Designing a minibinder against a Pectobacterium 2OG-Fe dioxygenase family protein

The target, a 2OG-Fe dioxygenase family protein from Pectobacterium, has this sequence: MHDFKNSPLYQYSDTIPMEVGIHFIRMKATFGSPSISVPNRLHKDGEPCTWIHLVNRDGVSGGENIITDNTQVNVLCNQIMFKPLDSIDIVDDLVWHQVKPIHVEEQGKVGYRDVILIDFTPMVAIPNSPE

The starting binder has this one: MAERREDEEGFEREMAEIARLLLAGRISEEEFDRKVDEIIRRYKDVDILDPEVIAAVLRRLARLRRLYR

Backbone model:
């Protein structure tokens, strides 16, 4: 939040109409059956900017957010969101990212990691004609 | 809950719509807050994640717009 002028919201919101997608994602795990984000590897989502907030984390371990530069070698972030409202920003052209699996450590229990994902997409059909 | 239901998709659509209106400057931050509360009340009988935290996230979005100005 303190880098607002470098935020995708700042870069797009004043000059280009933007579509905002809001997604509620639940990862569910049981003992011996970890939950994985798809894809379970470093990847790019194809959405120019994504803002992810933790909603709930219950009964699980893991779920590291791994962010690298475009070489995939230099790790920029290795962080577990633990508290509601913890968040990360992803500028898709600049990084690769993944979420590591979540695990349930107690037999007979179910665990959850819930996030809200906000993506921002310019409504411009041609890259050389921003509106 | 292992899969999303139709009511959860309706909630997402309504929240995304008012977020777009806020970011486009079509509604004020106060109107945004009122619409968020109305949407949460309308969907109170749906087992959605945690509506209080979701509302807080969307209010952060409103504050981001305010900090820009």
């Amino acid at each position: 939040m303190h880098d607002f002028k470098n935020s995708p919201l700042y870069q797009y919101s004043d000059t280009i109409p933007m579509e905002v997608g809001i997604h509620f994602i639940r990862m569910k795990a049981t003992f011996g059956s970890p939950s994985i984000s798809v894809p379970n590897r470093l990847h790019k989502d194809g959405e120019p900017c994504t803002w992810i907030h933790l909603v709930n984390r219950d009964g699980v371990s893991g779920g590291e957010n791994i962010i690298t530069d475009n070489t995939q070698v230099n790790v920029l972030c290795n962080q577990i969101m633990f508290k509601p409202l913890d968040s990360i920003d992803i500028v898709d052209d600049l990084v690769w990212h993944q979420v590591k699996p979540i695990h349930v450590e107690e037999q007979g229990k179910v665990g959850y990691r819930d996030v809200i994902l906000i993506d921002f997409t310019p409504m411009v059909a041609i890259p050389n004609s921003p509106e | 809950m292992a899969e999303r239901r139709e009511d959860e998709e309706g909630f997402e659509r309504e929240m995304a719509e008012i977020a777009r209106l806020l970011l486009a400057g079509r509604i004020s931050e106060e109107e945004f807050d009122r619409k968020v509360d109305e949407i949460i009340r309308r969907y109170k009988d749906v087992d959605i994640l945690d509506p209080e935290v979701i509302a807080a996230v969307l209010r952060r979005l409103a504050r981001l717009r305010r900090l820009y100005r």

Every structure and binding outcome here is a computer prediction, and none has been measured.

Mutant 1. We put asparagine in place of Asp50, in a binder loop, and the design is predicted to bind better. Either side chain only grazes the target's Val55, so the direct contact explains little. Nearby, though, the binder's Asp47 gains a salt bridge to the target's Arg26, and removing a negative charge may help the loop settle. This mutant becomes the current lead.

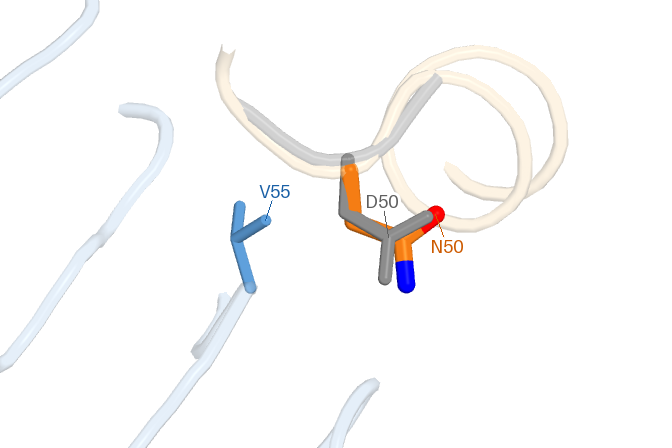
Asparagine in place of Asp50 near the target's Val55, with the old side chain gray, the new one orange and target residues blue. The close-ups each come from a single predicted structure, whose polar contacts are dashed; the text follows the consensus of the predictions, so the two can differ.

Mutant 2. With serine in place of Arg60, in the binder's third helix, the model finds binding less likely. Arginine lies against the target's Trp51 and hydrogen-bonds to its His53. Serine hardly reaches the tryptophan and loses the hydrogen bond, and the binder shifts. The long side chain seems useful in this setting, so we keep it.

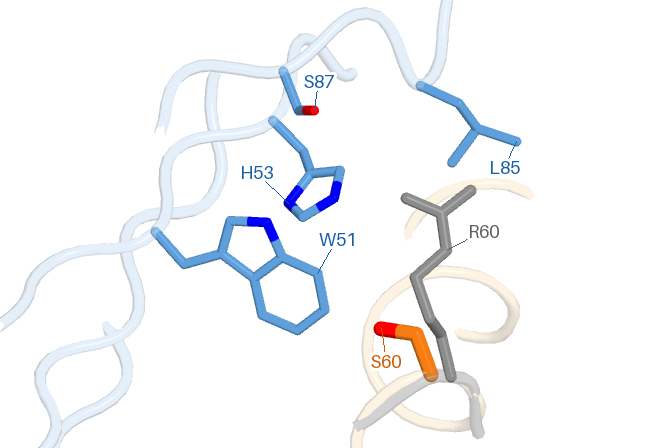
Serine in place of Arg60, with the target's Trp51, His53, Leu85 and Ser87.

Mutant 3. Now take alanine in place of Leu49, glycine in place of Asn50 and, again, serine in place of Arg60. Predicted binding is about the same as for the current lead. Alanine gives up leucine's packing against the target's Phe24 and Asp114, glycine still skims its Val55, and the Asp47 salt bridge goes. The binder moves, however, and its Ile54 meets the target's Ile116, which may compensate. Arg60 is apparently dispensable in some arrangements. The current lead stands.

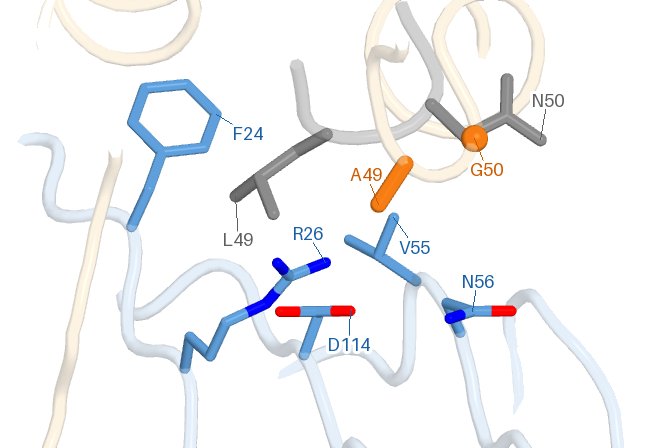
Alanine in place of Leu49 and glycine in place of Asn50, with the target's Phe24, Arg26, Val55 and Asp114.

Mutant 4. Serine in place of Asp47, glycine in place of Ala56 and threonine in place of Val57 give a design that is predicted to bind worse. The salt bridge to the target's Arg26 disappears, and glycine largely lets go of its Leu85. Threonine keeps valine's contacts with the target's His53 and Ile116, but brings a hydroxyl to a partly greasy spot. The binder also shifts. Any of the three could be responsible, and none is kept.

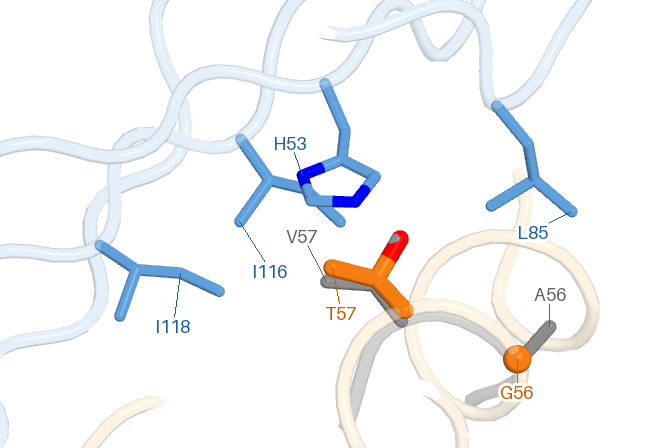
Threonine in place of Val57 and glycine in place of Ala56, with the target's His53, Leu85, Ile116 and Ile118.

Mutant 5. In the binder's first helix we try isoleucine in place of Glu12, and the predicted binding is essentially unchanged. Both side chains rest on the target's Phe24, which suggests that the contact needs no charge. Elsewhere there is a trade: the binder's Leu49 and Ile54 leave Phe24 and pick up the target's Asn56 and Ile116, respectively. We stay with glutamate.

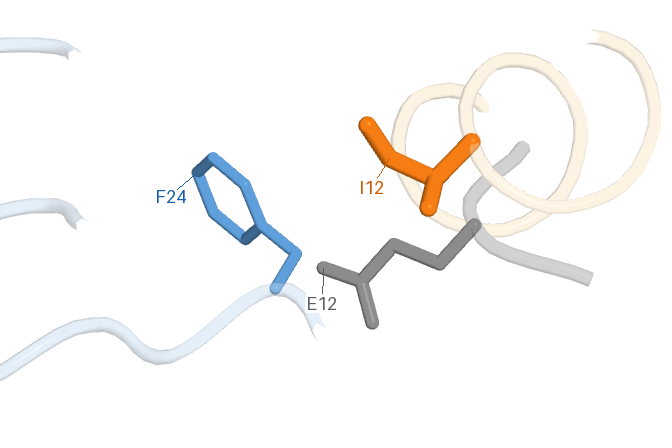
Isoleucine in place of Glu12, beside the target's Phe24.

Mutant 6. Isoleucine in place of Val57, in the third helix, makes the design more likely to bind, by the model. The new residue keeps the target's His53 and Ile116 and also reaches its Leu85. One extra carbon probably fills this largely hydrophobic patch more snugly. The binder's Met15 now meets the target's Phe24, and its Ile54 meets Ile116, although its Val53 and Arg60 lose some packing. The current lead now carries Asn50 and Ile57.

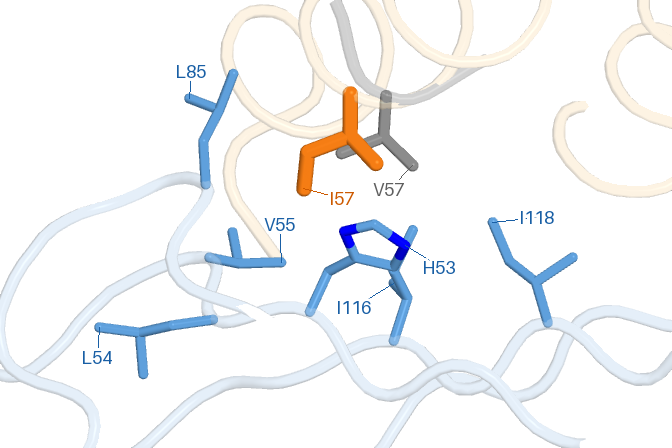
Isoleucine in place of Val57, among the target's His53, Val55, Leu85, Ile116 and Ile118.

Mutant 7. Next comes glycine in place of Ala19, in the first helix, and this one is predicted to bind worse. Alanine's methyl group sits against the target's Ile22, which glycine only brushes. The binder's Ala16 and Arg20 take up contact with Ile22, but its Met15 leaves the target's Phe24. Lost packing and glycine's weak preference for helices are both plausible costs. We keep the current lead.

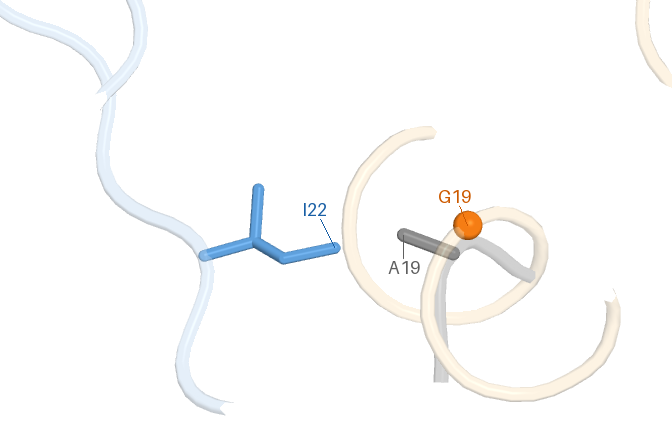
Glycine in place of Ala19, next to the target's Ile22.

Mutant 8. We combine aspartate in place of Phe11, glutamate in place of Asp47 and phenylalanine in place of Leu61. The prediction is for far worse binding. Residue 11 stays at the fringe of the target's Phe24, and Glu47, despite keeping the charge, loses the bridge to its Arg26. Phe61 holds the target's Trp51 and gains Phe120, but loses His53 and Ile118. The binder shifts, with its Ile57 leaving the target's Ile116. The larger ring may fit poorly, but we cannot separate the mutations, and all are discarded.

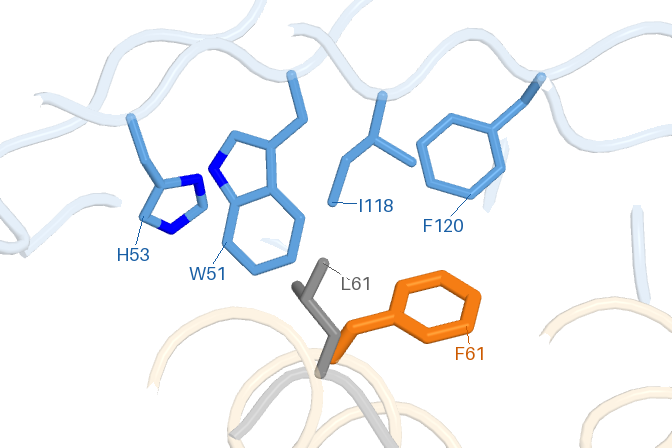
Phenylalanine in place of Leu61, with the target's Trp51, His53, Ile118 and Phe120.

Mutant 9. With glycine in place of Ala16, methionine in place of Ala19 and glutamate in place of Arg65, the design is much less likely to bind, by the model. Both new first-helix residues make only glancing contact with the target's Ile22, so methionine's length buys no packing. Glutamate loses arginine's light touch on the target's Phe4 and Ser13, and the reversed charge may sit badly near its Asp14. The binder shifts and the Asp47 bridge breaks. With no single culprit identified, we leave all three behind.

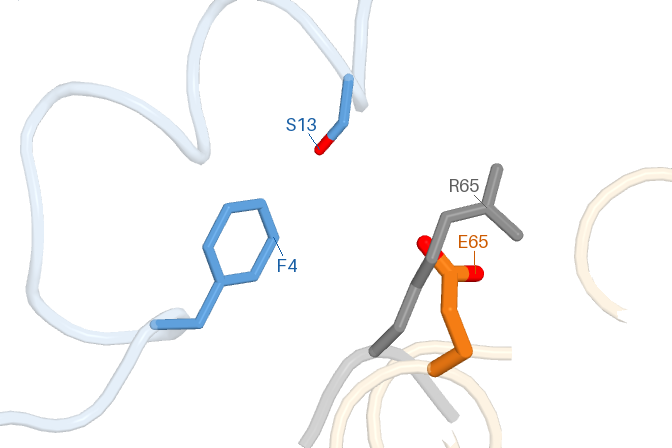
Glutamate in place of Arg65, with the target's Phe4 and Ser13.

Mutant 10. Histidine in place of Leu61, in the third helix, is predicted to bind far worse. Histidine still contacts the target's Trp51 and His53, and even hydrogen-bonds to the latter, but it exchanges Ile118 for Phe120. Meanwhile the binder's Ile57 loses the target's Ile116. As the helix sits here, the hydrogen bond apparently cannot pay for the lost hydrophobic packing. The current lead is unchanged.

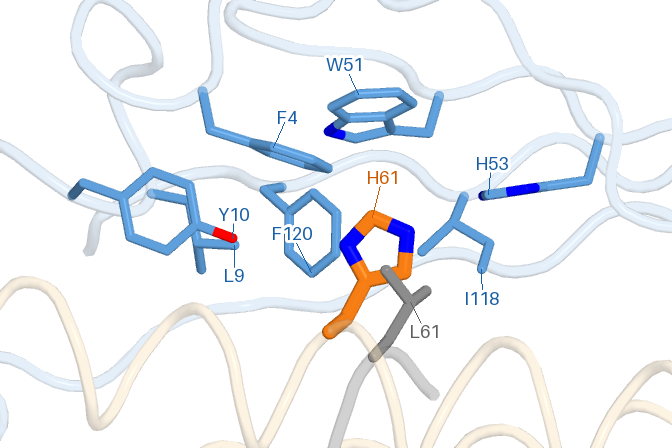
Histidine in place of Leu61, with the target's Phe4, Trp51, His53, Ile118 and Phe120.

Mutant 11. Here we have asparagine in place of Ile48, isoleucine in place of Val53 and methionine in place of Leu64, and the model expects worse binding. Residue 48 remains marginal to the target's Arg26. Ile53 adds the target's Pro84 to its contact with Val55, and Met64 extends from the target's Phe4 to Tyr10 and Trp51. Yet the binder's Met15, Arg20 and Asp47 lose their hold on the target's Phe24, Val20 and Arg26. Those losses may outweigh the local gains. Nothing carries forward.

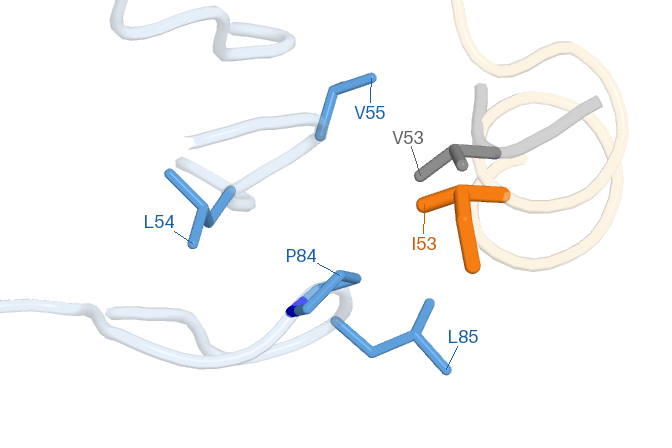
Isoleucine in place of Val53, with the target's Leu54, Val55, Pro84 and Leu85.

Mutant 12. When we put histidine in place of Ile57, predicted binding becomes far worse. Isoleucine nestles among the target's His53, Leu85 and Ile116. With histidine, the model cannot place the binder with confidence, so we have no reliable new contacts to read. A flat, polar ring is presumably a poor match for a site that suits a branched hydrocarbon. Ile57 stays.

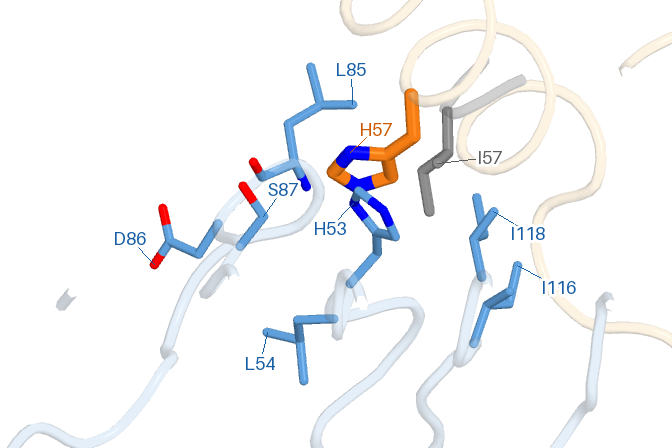
Histidine in place of Ile57, with the target's His53, Leu85, Ile116 and Ile118.

Mutant 13. Alanine in place of Leu64, toward the end of the third helix, leaves the design about as likely to bind, by the model. Leucine leans on the target's Phe4, whereas alanine has no lasting contact, and the binder's Arg60 picks up the target's Leu85. Either the Phe4 contact is worth little here or that gain offsets it. We retain leucine.

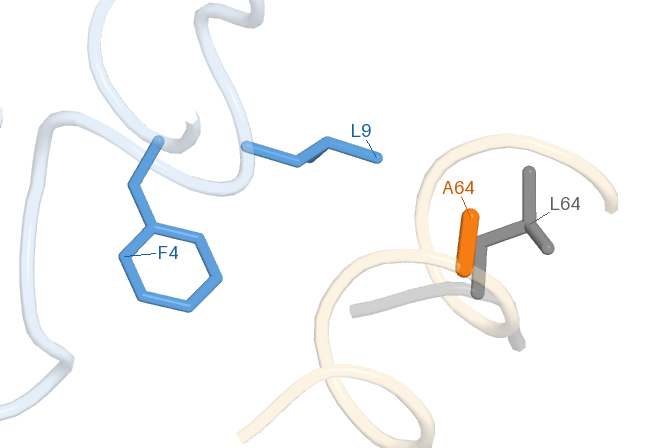
Alanine in place of Leu64, with the target's Phe4 and Leu9.

Mutant 14. We try alanine in place of Glu12, and the design is predicted to bind much worse. Alanine still contacts the target's Phe24, but the binder's Met15 loses that ring and the Asp47 bridge opens. Since isoleucine was tolerated, the position seems to need some bulk more than it needs a charge, though the contacts do not fully explain so large a drop. Glu12 stays.

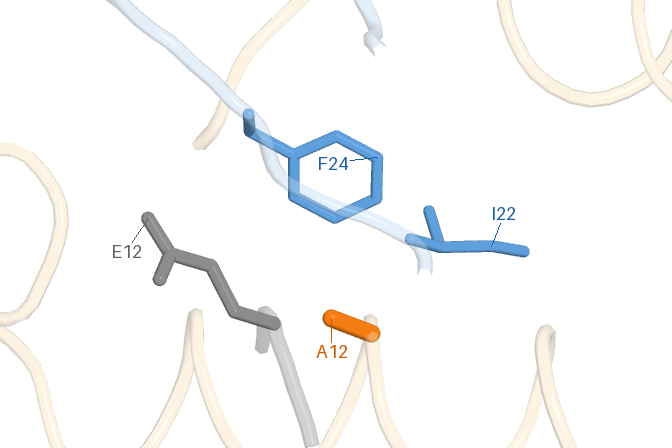
Alanine in place of Glu12, with the target's Ile22 and Phe24.

Mutant 15. With leucine in place of Arg65, in the third helix, binding is far less likely in the model. Arginine only skirts the target's Phe4 and Ser13, and leucine only skirts its Phe120. But the binder shifts: its Met15 and Ile54 leave the target's Phe24, and its Ile57 leaves Ile116. Arg65 forms a salt bridge with the target's Asp14 in the starting design, so its charge may help orient the helix even without a steady bridge. We keep arginine.

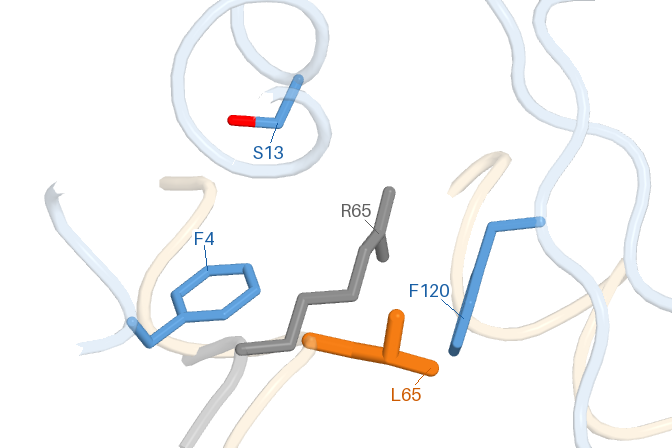
Leucine in place of Arg65, with the target's Phe4, Ser13 and Phe120.

Mutant 16. Glycine in place of Ala19, methionine in place of Leu49 and histidine in place of Leu61 together are predicted to bind better. Leu49 contacts the target's Phe24 and Asp114, while flexible methionine also spreads over its Ile25, Arg26, Val55 and Val115. His61 hydrogen-bonds to the target's His53 again, this time keeping Ile118 alongside Trp51 and reaching Phe4 and Phe120. Gly19 hardly meets the target's Ile22, which the binder's Ala16 takes up. Glycine and histidine each hurt alone, so methionine may change how they fit, but it has not been tested by itself. All three enter the current lead.

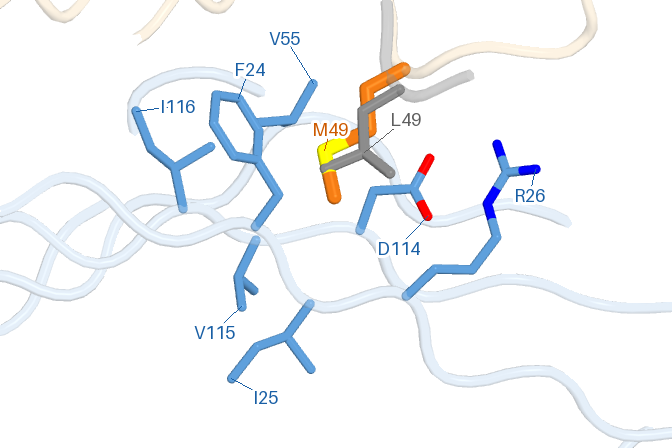
Methionine in place of Leu49, with the target's Phe24, Ile25, Arg26, Val55, Asp114 and Val115.

Mutant 17. We put phenylalanine in place of Ala16, leucine in place of Met49 and lysine in place of Arg69, and the model predicts far worse binding. Phe16 extends from the target's Ile22 to His23 and Phe24, and Lys69, at the binder's tip, gains a salt bridge with the target's Asp14. Leucine, however, keeps only faint contact with the target's Arg26 and Asp114. The Asp47 bridge goes, and the binder's Ile57 loses the target's Ile116. This fits an important role for Met49, although the bulky Phe16 could also be at fault. The current lead holds.

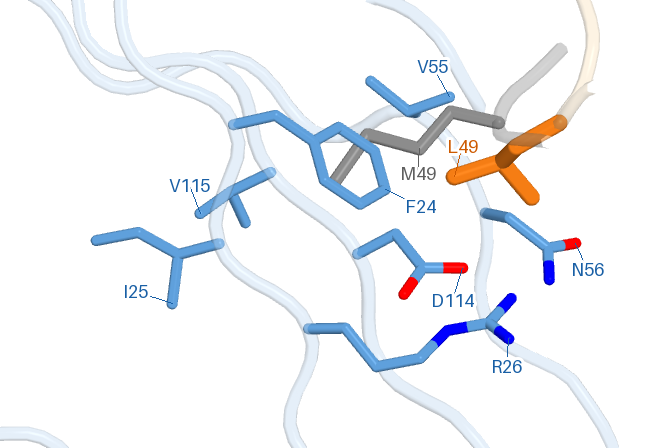
Leucine in place of Met49, with the target's Phe24, Ile25, Arg26, Val55, Asp114 and Val115.

The best design overall is mutant 16, which differs from the start by Gly19, Met49, Asn50, Ile57 and His61. It is predicted to bind far better than the starting binder, and the model is confident of its interface.

Its sequence is: MAERREDEEGFEREMAEIGRLLLAGRISEEEFDRKVDEIIRRYKDVDIMNPEVIAAILRRHARLRRLYR

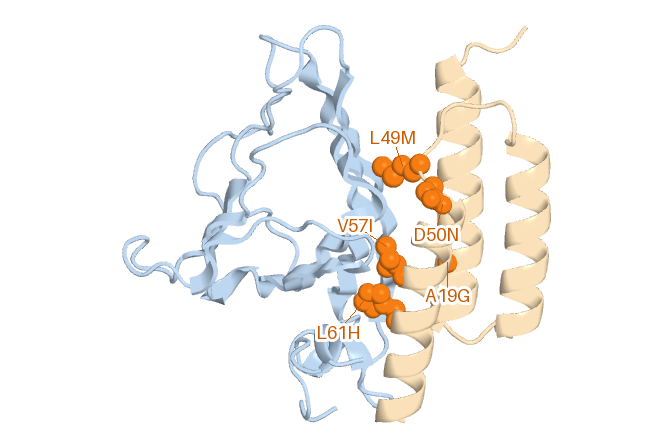
The whole final complex, with the target pale blue, the binder pale orange and the side chains that differ from the start as orange spheres.

So what does this target want? The predictions favor close, mostly hydrophobic packing across its strands. Binder position 57 does best with isoleucine, against the target's His53, Leu85 and Ile116, with the binder's Val53 and Ile54 covering the target's Val55 beside it. In the first helix, Met15 and a side chain larger than alanine at position 12 cover the target's Phe24. In the loop, the model favors long, flexible methionine at 49 and neutral asparagine at 50, with Asp47 facing the target's Arg26. Position 61, by the target's Trp51, His53 and Ile118, suits leucine, or histidine when accompanied by Met49 and Gly19. Arginine is favored at 65 and, depending on its neighbors, at 60, while position 64 tolerates trimming.

The predictions argue against histidine at 57, alanine at 12, leucine at 65, and Gly19 or His61 introduced alone. They also caution against counting on a new hydrogen bond or a bigger side chain when the rest of the binder loses its packing on the target's Phe24 or Ile116.